# Substitutions in a minibinder against a Bradyrhizobium DUF4440 protein

The target is a DUF4440 domain-containing protein from Bradyrhizobium.

Target sequence: MDGQGNDRSGGDPKQKVEAIASEYAASFNKQDGAGIAALFAAGGIHVNPAGPRSDIAEFYQGAFKAGFDHEEITVDQAWPLGSDMALAIGAYRLAGKNQNGAPIETGGIWTATYVTEGGKLKIRLLSAMPKPPPPK

Starting binder sequence: LKPPLVYHRPYVIVQVVELDDGTYRVIVFYQPEGEKWKPATYDLKPEELTFENLRRVVEDAKRRLRRLR

Co-folded model of the target and the binder:
């Protein structure tokens, strides 16, 4: 039994997932790629259309260089998975300006699997897939 | 096939992660028409992670999750 007798609030993970999403967006909005990476568990992976990335901070430096400086994250649903994991799904939006000052924007659906690491919920696998641009 | 894996379709999203004991956990997120997203999970041995078995898992998940309505 891995019953920590003082584990008090292992029920609905949505508040914990929302706290992670809030810190994720805050770190993005400060262009703090290391702050984003700190939210991932050891071996945590970001999967995007270019494939899996374990180099979280470096991945985000590319987005910052492209001119993205604002992220909004919505947690739509979260579920517990056993005593030490969680699942979630939601939406994200990235915005900024290109080198000419013109607005740029992308967004889509994210899904994530979380594990508990050192008593804290951490991202094990995050999928963020931008929706294709609308056809003309 | 080796984790991590992600498949993304408009109403079905699949993630596969490796657990500490070496098993592969398949998570199927499914949104039946007009309903909220729902998850189903399956644990596979590494040798069972094949395209055919993933297809079977997804089909089973969709059937089960439609029944829950």
């Amino acid at each position: 039994m891995d019953g920590q007798g003082n584990d008090r609030s292992g029920g609905d993970p949505k508040q914990k997932v929302e706290a992670i999403a809030s810190e994720y967006a805050a770190s993005f909005n400060k262009q703090d790629g290391a702050g984003i990476a700190a939210l991932f568990a050891a071996g945590g992976i970001h999967v995007n259309p270019a494939g899996p990335r374990s180099d979280i901070a470096e991945f985000y430096q590319g987005a910052f260089k492209a001119g993205f400086d604002h992220e909004e994250i919505t947690v739509d649903q979260a579920w517990p998975l056993g005593s030490d994991m969680a699942l979630a799904i939601g939406a994200y939006r990235l915005a900024g300006k290109n080198q000419n000052g013109a607005p740029i924007e992308t967004g889509g659906i994210w899904t994530a699997t979380y594990v508990t690491e050192g008593g804290k919920l951490k991202i094990r696998l995050l999928s963020a897939m931008p929706k294709p641009p609308p056809p003309k | 096939l080796k984790p991590p894996l992600v498949y993304h379709r408009p109403y079905v999203i699949v993630q596969v992660v490796e657990l500490d004991d070496g098993t592969y956990r398949v998570i199927v997120f499914y949104q039946p028409e007009g309903e909220k997203w729902k998850p189903a999970t399956y644990d596979l041995k590494p040798e069972e992670l094949t395209f055919e078995n993933l297809r079977r898992v997804v089909e089973d998940a969709k059937r089960r999750l439609r029944r829950l309505r």

All structures and binding outcomes here are computer predictions, not laboratory measurements.

## Trial 1: E18V

E18, on the binder's second strand, hydrogen-bonded through its backbone to the target's R124. Replacing it with valine was predicted to loosen the binder's grip sharply.

The variant could not be placed on the target with confidence. Valine can make the same backbone bond, so the loss may reflect the missing negative charge near R124.

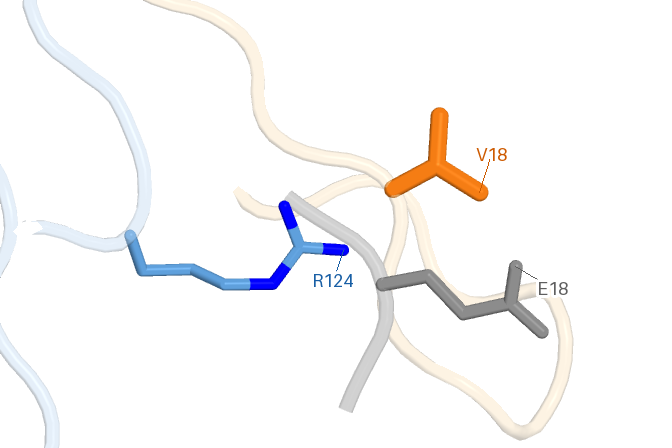
E18V beside the target's R124, with the old side chain in gray, the new one in orange and target residues in blue. Each close-up shows one of several predicted models, with close polar atoms joined by dashes; only those that persist from model to model count as bonds in the text.

## Trial 2: E18G

E18G removed the side chain from that same R124-bonded position. The call for this substitution was that predicted binding went down.

G18 only grazed R124, although the binder's V17 gained contact with the target's T113. Both replacements removed an acidic side chain, which suggests that its charge was useful. The starting design stayed in place.

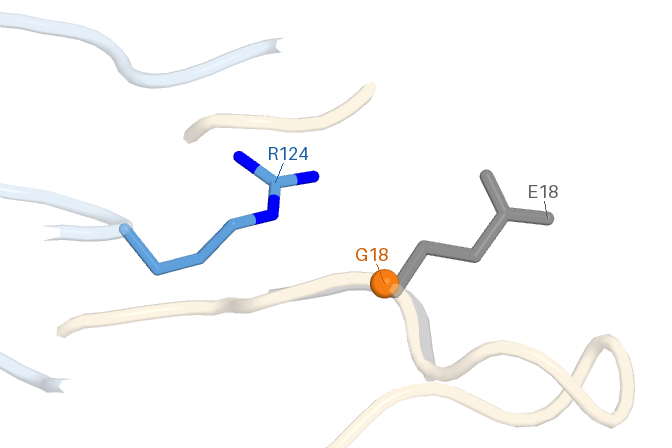
E18G and the target's R124.

## Trial 3: T41V

T41, on the binder's fourth strand, rested against the target's L81. With T41V, predicted binding improved, and the variant became the best design so far.

V41 kept that contact. Valine has threonine's shape with a methyl in place of the hydroxyl, which probably suits a leucine neighbor better. Other contacts shifted too. The binder's L5 reached the target's I45, V17 met T113, and Q15 gained a hydrogen bond to the T113 backbone. Meanwhile, P4 left I45 and L125, and E18 lost its backbone bond to R124, so that bond was evidently dispensable.

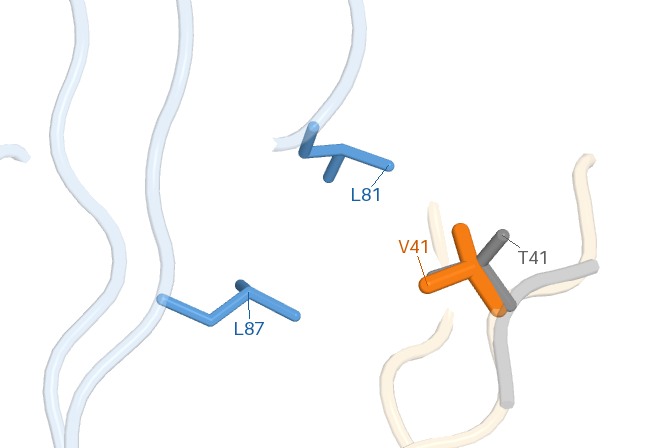
T41V with the target's L81 and L87.

## Trial 4: P4V

P4, in a loop near the binder's N-terminus, now had no lasting hold on the target. Taken on its own, P4V appeared to disfavor binding in the prediction, and it was dropped.

V4 did reach the target's I45 and L125. However, the binder's L5 lost I45, and Q15 lost both its contact with A112 and its bond to the T113 backbone. The local gain may have cost a better fit elsewhere.

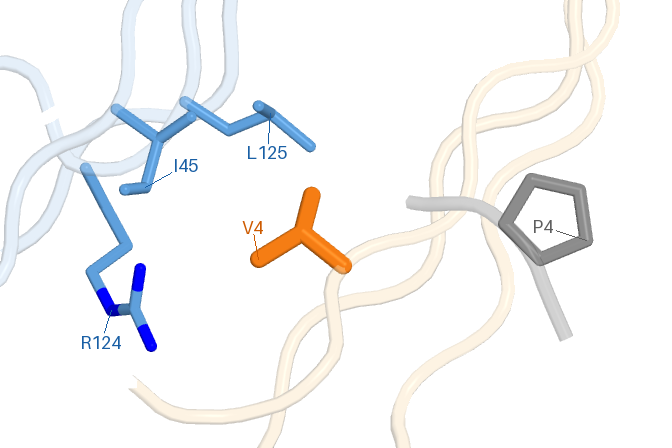
P4V near the target's I45, R124 and L125, with the old binder laid onto the new pose.

## Trial 5: Q15H+E33P+P39V

Q15, on the second strand, hydrogen-bonded to the side chains and backbones of the target's T111 and T113, and lay against T111, A112 and L125. E33, in a loop, brushed the target's K136, while P39, on the fourth strand, sat against W79 and L87. The triple variant was predicted to outperform the best design so far, and all three substitutions were carried forward.

H15 gave up the backbone bonds but kept the other contacts, including hydrogen bonds to both threonines. V39 retained W79 and L87, and P33 stayed clear of the target. Histidine's polar ring plausibly suits this partly polar patch, and proline may stiffen the loop, but this trial could not apportion the credit.

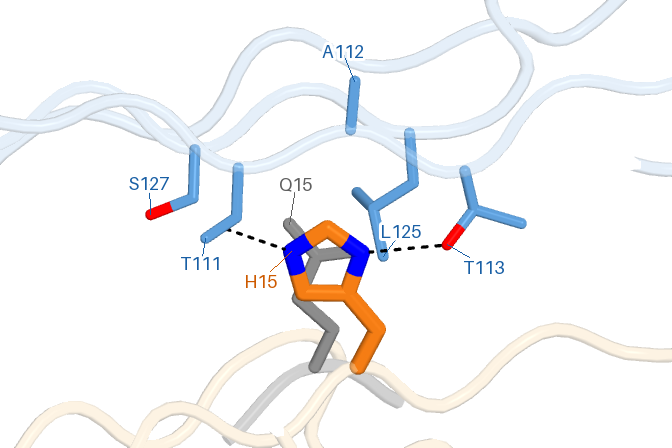
Q15H among the target's T111, A112, T113, L125 and S127.

## Trial 6: V6N+Y42S+R64Q

V6, on the first strand, nestled against the target's V47, L125 and S127. Y42 on the fourth strand and R64 in the helix had no regular partners on the target. Together, these substitutions greatly loosened the predicted grip and were discarded.

No reliable bound arrangement emerged. Asparagine would put a polar amide on a largely greasy patch, but the other two changes could also have disturbed the binder's fold.

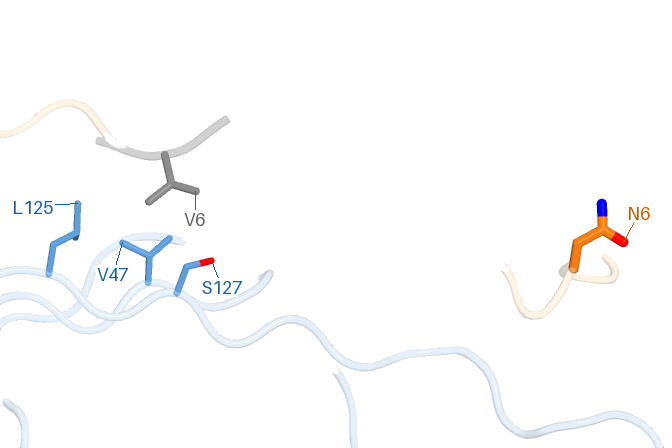
V6N near the target's V47, L125 and S127, with the variant laid onto the earlier design's pose.

## Trial 7: L19F+F29L+K38D

L19, on the second strand, skimmed the target's M85. F29, on the third, lay against W79, L87 and T111, and K38, on the fourth, just reached W79. The call for this combination was a steep fall in predicted binding, and it was not kept.

F19 made fuller contact with M85, L29 kept the same partners, and D38 still skimmed W79. The binder's W37 gained W79, but V41 lost L81. The smaller leucine may have filled the space less well, or the charge reversal may have shifted the fourth strand; neither was tested alone.

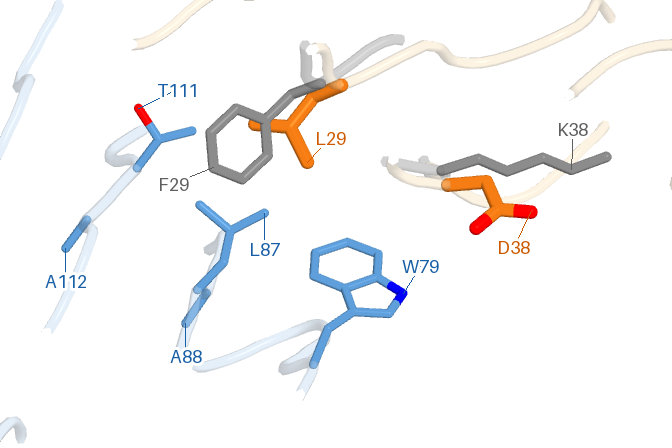
F29L and K38D with the target's W79, L87, A88, T111 and A112.

## Trial 8: L44D

L44, on the fourth strand, made no consistent contact with the target. With L44D, predicted binding weakened greatly, so leucine stayed.

D44 did not engage the target either, and the only new contact joined the binder's R25 to the target's L81. That does not explain the loss. Perhaps leucine supports the binder's own hydrophobic core, where a charge would be costly.

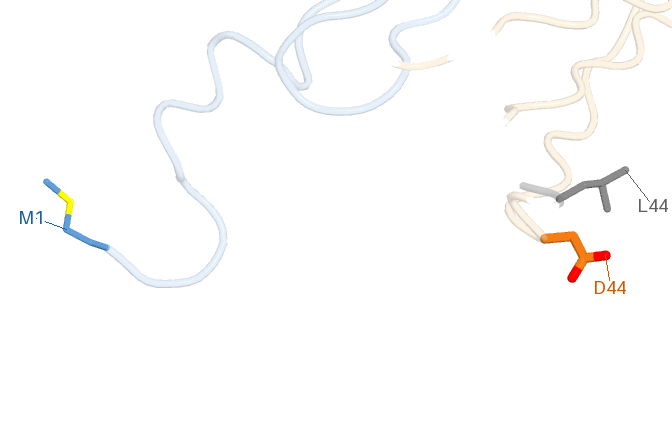
L44D and the target's M1.

## Trial 9: P4V

P4V was tried again, now on the design carrying Q15H+E33P+P39V, where P4 still sat loose from the target. Here it appeared binding-neutral in the prediction and was not adopted.

This time valine also stayed clear of the target, and no contacts changed elsewhere. Set beside trial 4, this suggests that a substitution's effect depends on the design around it.

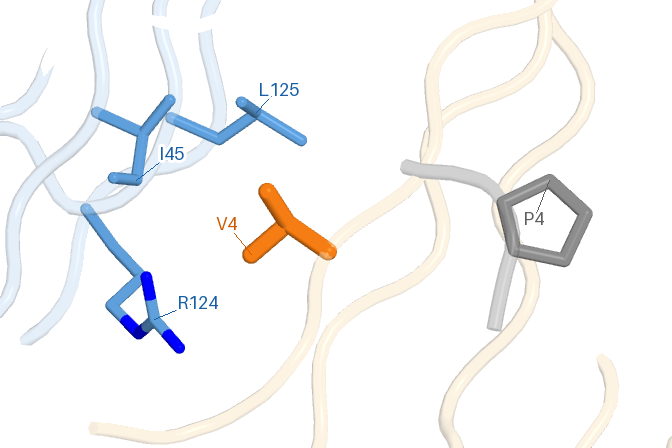
P4V beside the target's I45, R124 and L125, with the earlier binder superimposed on the new pose.

## Trial 10: I13T

I13, on the second strand, leaned on the target's T111. The binder carrying I13T matched the best design so far in predicted binding but did not replace it.

T13 preserved the contact. Both residues branch at the beta carbon and sit well in strands, and a threonine partner can probably accept either a polar or a nonpolar neighbor.

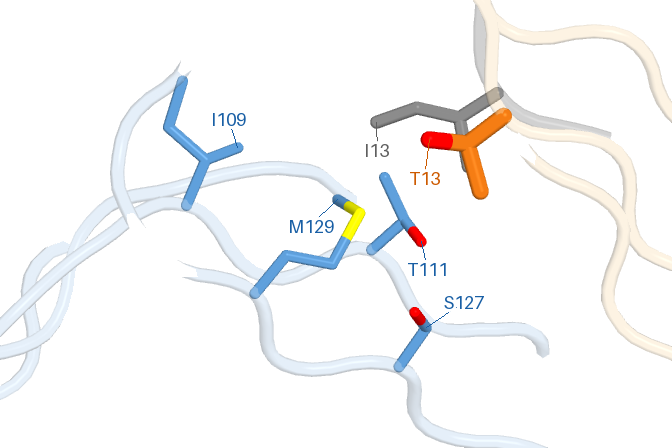
I13T with the target's I109, T111, S127 and M129.

## Trial 11: L44I

L44, which did not engage the target, was next changed to isoleucine. The predicted grip stayed about as it was, and leucine was retained.

I44 also remained off the interface, while the binder's V17 lost the target's T113. Tolerance of isoleucine but not aspartate fits the idea that this position needs a hydrophobic side chain for the binder's own structure.

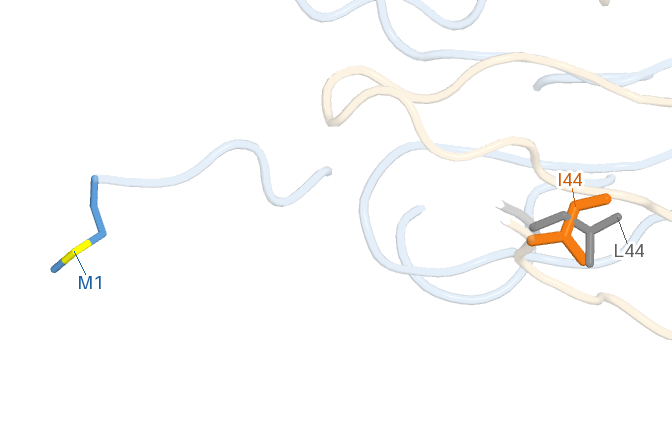
L44I and the target's M1.

## Trial 12: V17I+D20P+D60E

V17, on the second strand, touched the target's T113, R124 and L125. D20 in a loop and D60 in the helix had no stable contact with it. The call for these three was that predicted binding stayed flat, and they were left behind.

I17 kept R124 and L125 but lost T113, and the binder's W37 picked up W79. P20 and E60 remained off the interface. The changes may each have been mild, or they may have offset one another.

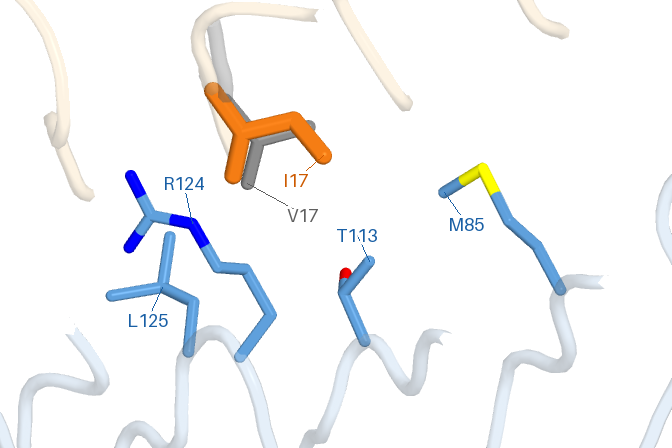
V17I with the target's M85, T113, R124 and L125.

## Trial 13: Y11G

Y11 sat in the loop between the first two strands, without a persistent target partner. With Y11G, predicted binding improved, making this the best design so far.

G11 had no such partner either, so contacts do not account for the gain. Glycine can adopt backbone angles that are difficult for other residues, and it may have eased the turn between two strands that do meet the target.

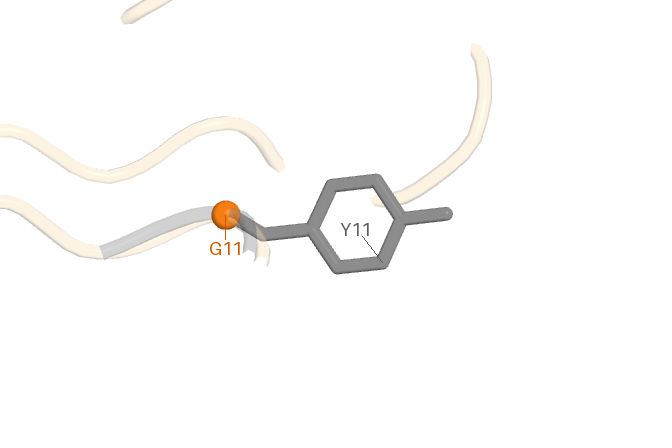
Y11G, with no target residue close enough to be drawn.

## Trial 14: V39P

V39 lay against the target's W79 and L87, and V39P restored the original proline. Taken on its own, the reversal appeared neutral for predicted binding, so valine stayed.

P39 touched the same pair, suggesting that either small nonpolar residue will serve. It also hints that the gain in trial 5 owed more to Q15H, E33P or both, although the design had since acquired Y11G.

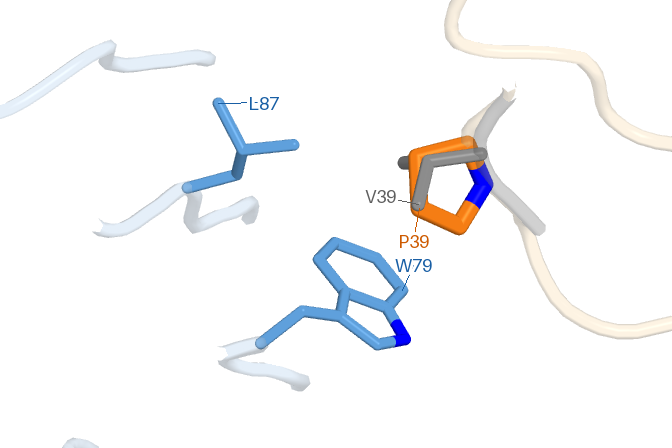
V39P against the target's W79 and L87.

## Trial 15: K38M

K38 had only glancing contact with the target's W79. The binder carrying K38M was predicted to bind about as well as the best design so far, which remained unchanged.

M38 came no closer to a real contact. Methionine keeps a long side chain without the charge, so lysine's charge probably contributed little.

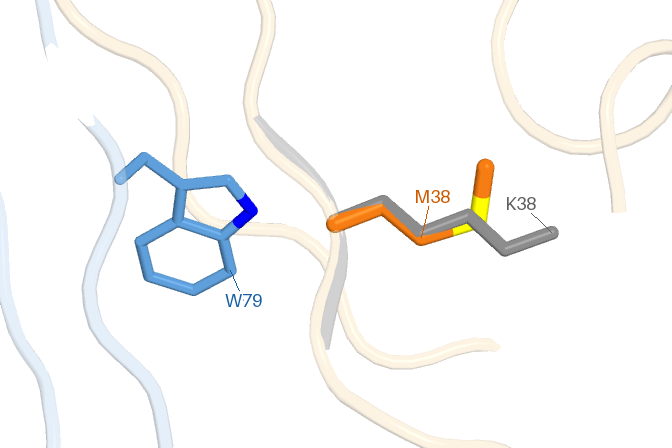
K38M beside the target's W79.

## Trial 16: K38L

The same lysine at the fringe of W79 was then replaced by leucine. This left the predicted grip essentially as it was, and lysine was kept.

L38 also only brushed the ring. Two hydrophobic replacements had added nothing, probably because this position offers little chance to bury a side chain against the target.

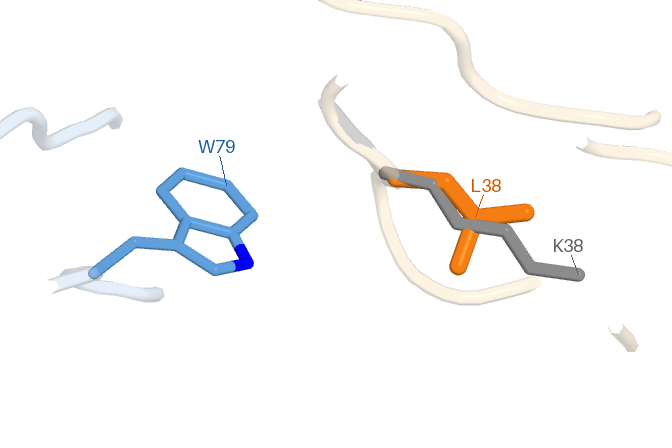
K38L beside the target's W79.

## Trial 17: R25P

R25, on the third strand, rested on the target's M85. The call for R25P was that predicted binding went down, and arginine stayed.

P25 lost the contact. Arginine's long aliphatic stem can lie along a methionine, whereas proline has little reach. Proline also lacks a backbone NH, which may have disrupted strand pairing within the binder.

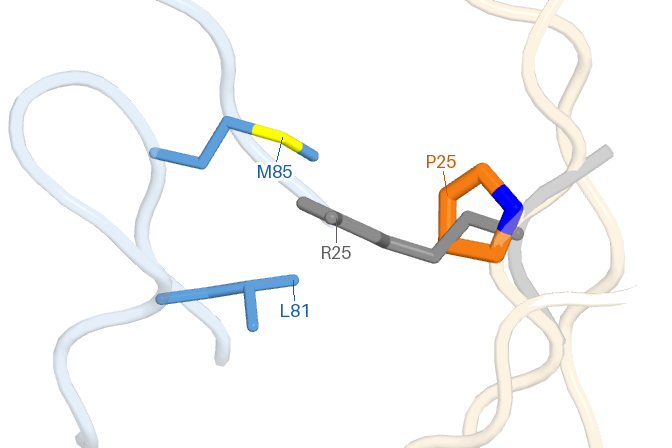
R25P near the target's L81 and M85.

## Trial 18: H15F

H15 hydrogen-bonded to the target's T111 and T113 while fitting against T111, A112 and L125. With H15F, predicted binding weakened drastically, and histidine was retained.

The variant had no trustworthy position on the target. Phenylalanine is larger and cannot make those side-chain hydrogen bonds. Since both glutamine and histidine made them, polar bonding probably matters more here than an aromatic ring.

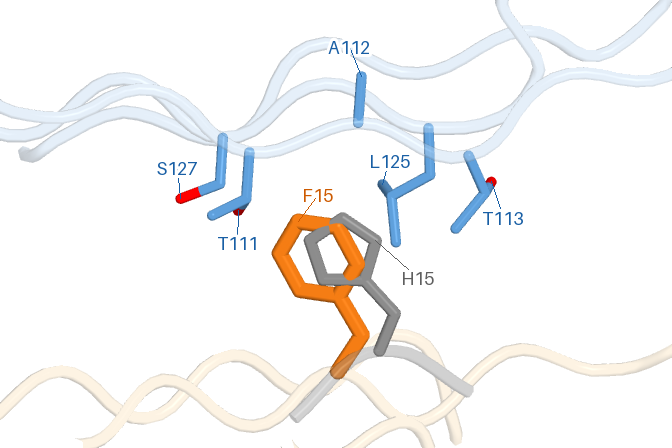
H15F among the target's T111, A112, T113, L125 and S127.

## The best design and what the target wants

The overall best design came from trial 13 and carried Y11G+Q15H+E33P+P39V+T41V. It was predicted to bind far better than the start, with a confidently modelled interface.

Final binder sequence: LKPPLVYHRPGVIVHVVELDDGTYRVIVFYQPPGEKWKVAVYDLKPEELTFENLRRVVEDAKRRLRRLR

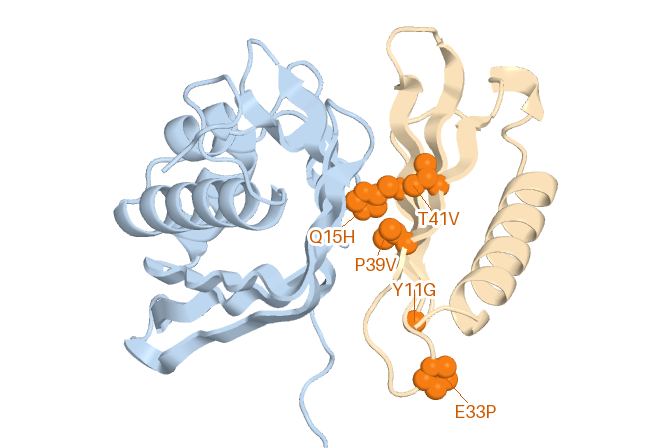
The whole final complex, with the target in pale blue, the binder in pale orange and side chains that differ from the start as orange spheres.

The predictions favor a binder that covers the target's strands with mostly nonpolar side chains around a polar anchor. That anchor is binder position 15, where histidine or glutamine can hydrogen-bond to the target's T111 and T113. In the final model, the binder's H8 added a hydrogen bond to S127 and touched M129.

On one side, the binder's F29, W37 and V39 gathered around the target's W79, I27 joined F29 and V39 on L87, and W37 also reached I89 and the Q77 region. The predictions favor valine over threonine at binder position 41, facing L81, and arginine over proline at 25, facing M85. On the other side, the binder's P4, V6 and V17 covered the target's I45, V47 and L125. Several of these positions were never varied alone, so their preferences remain inferences.

Binder positions 13, 38 and 39 tolerated the single substitutions tried. Away from the interface, the predictions favor glycine at 11 and a hydrophobic residue at 44. They argue against phenylalanine at 15, valine or glycine in place of E18, proline at 25 and aspartate at 44, and, less certainly, against asparagine at 6 or leucine at 29.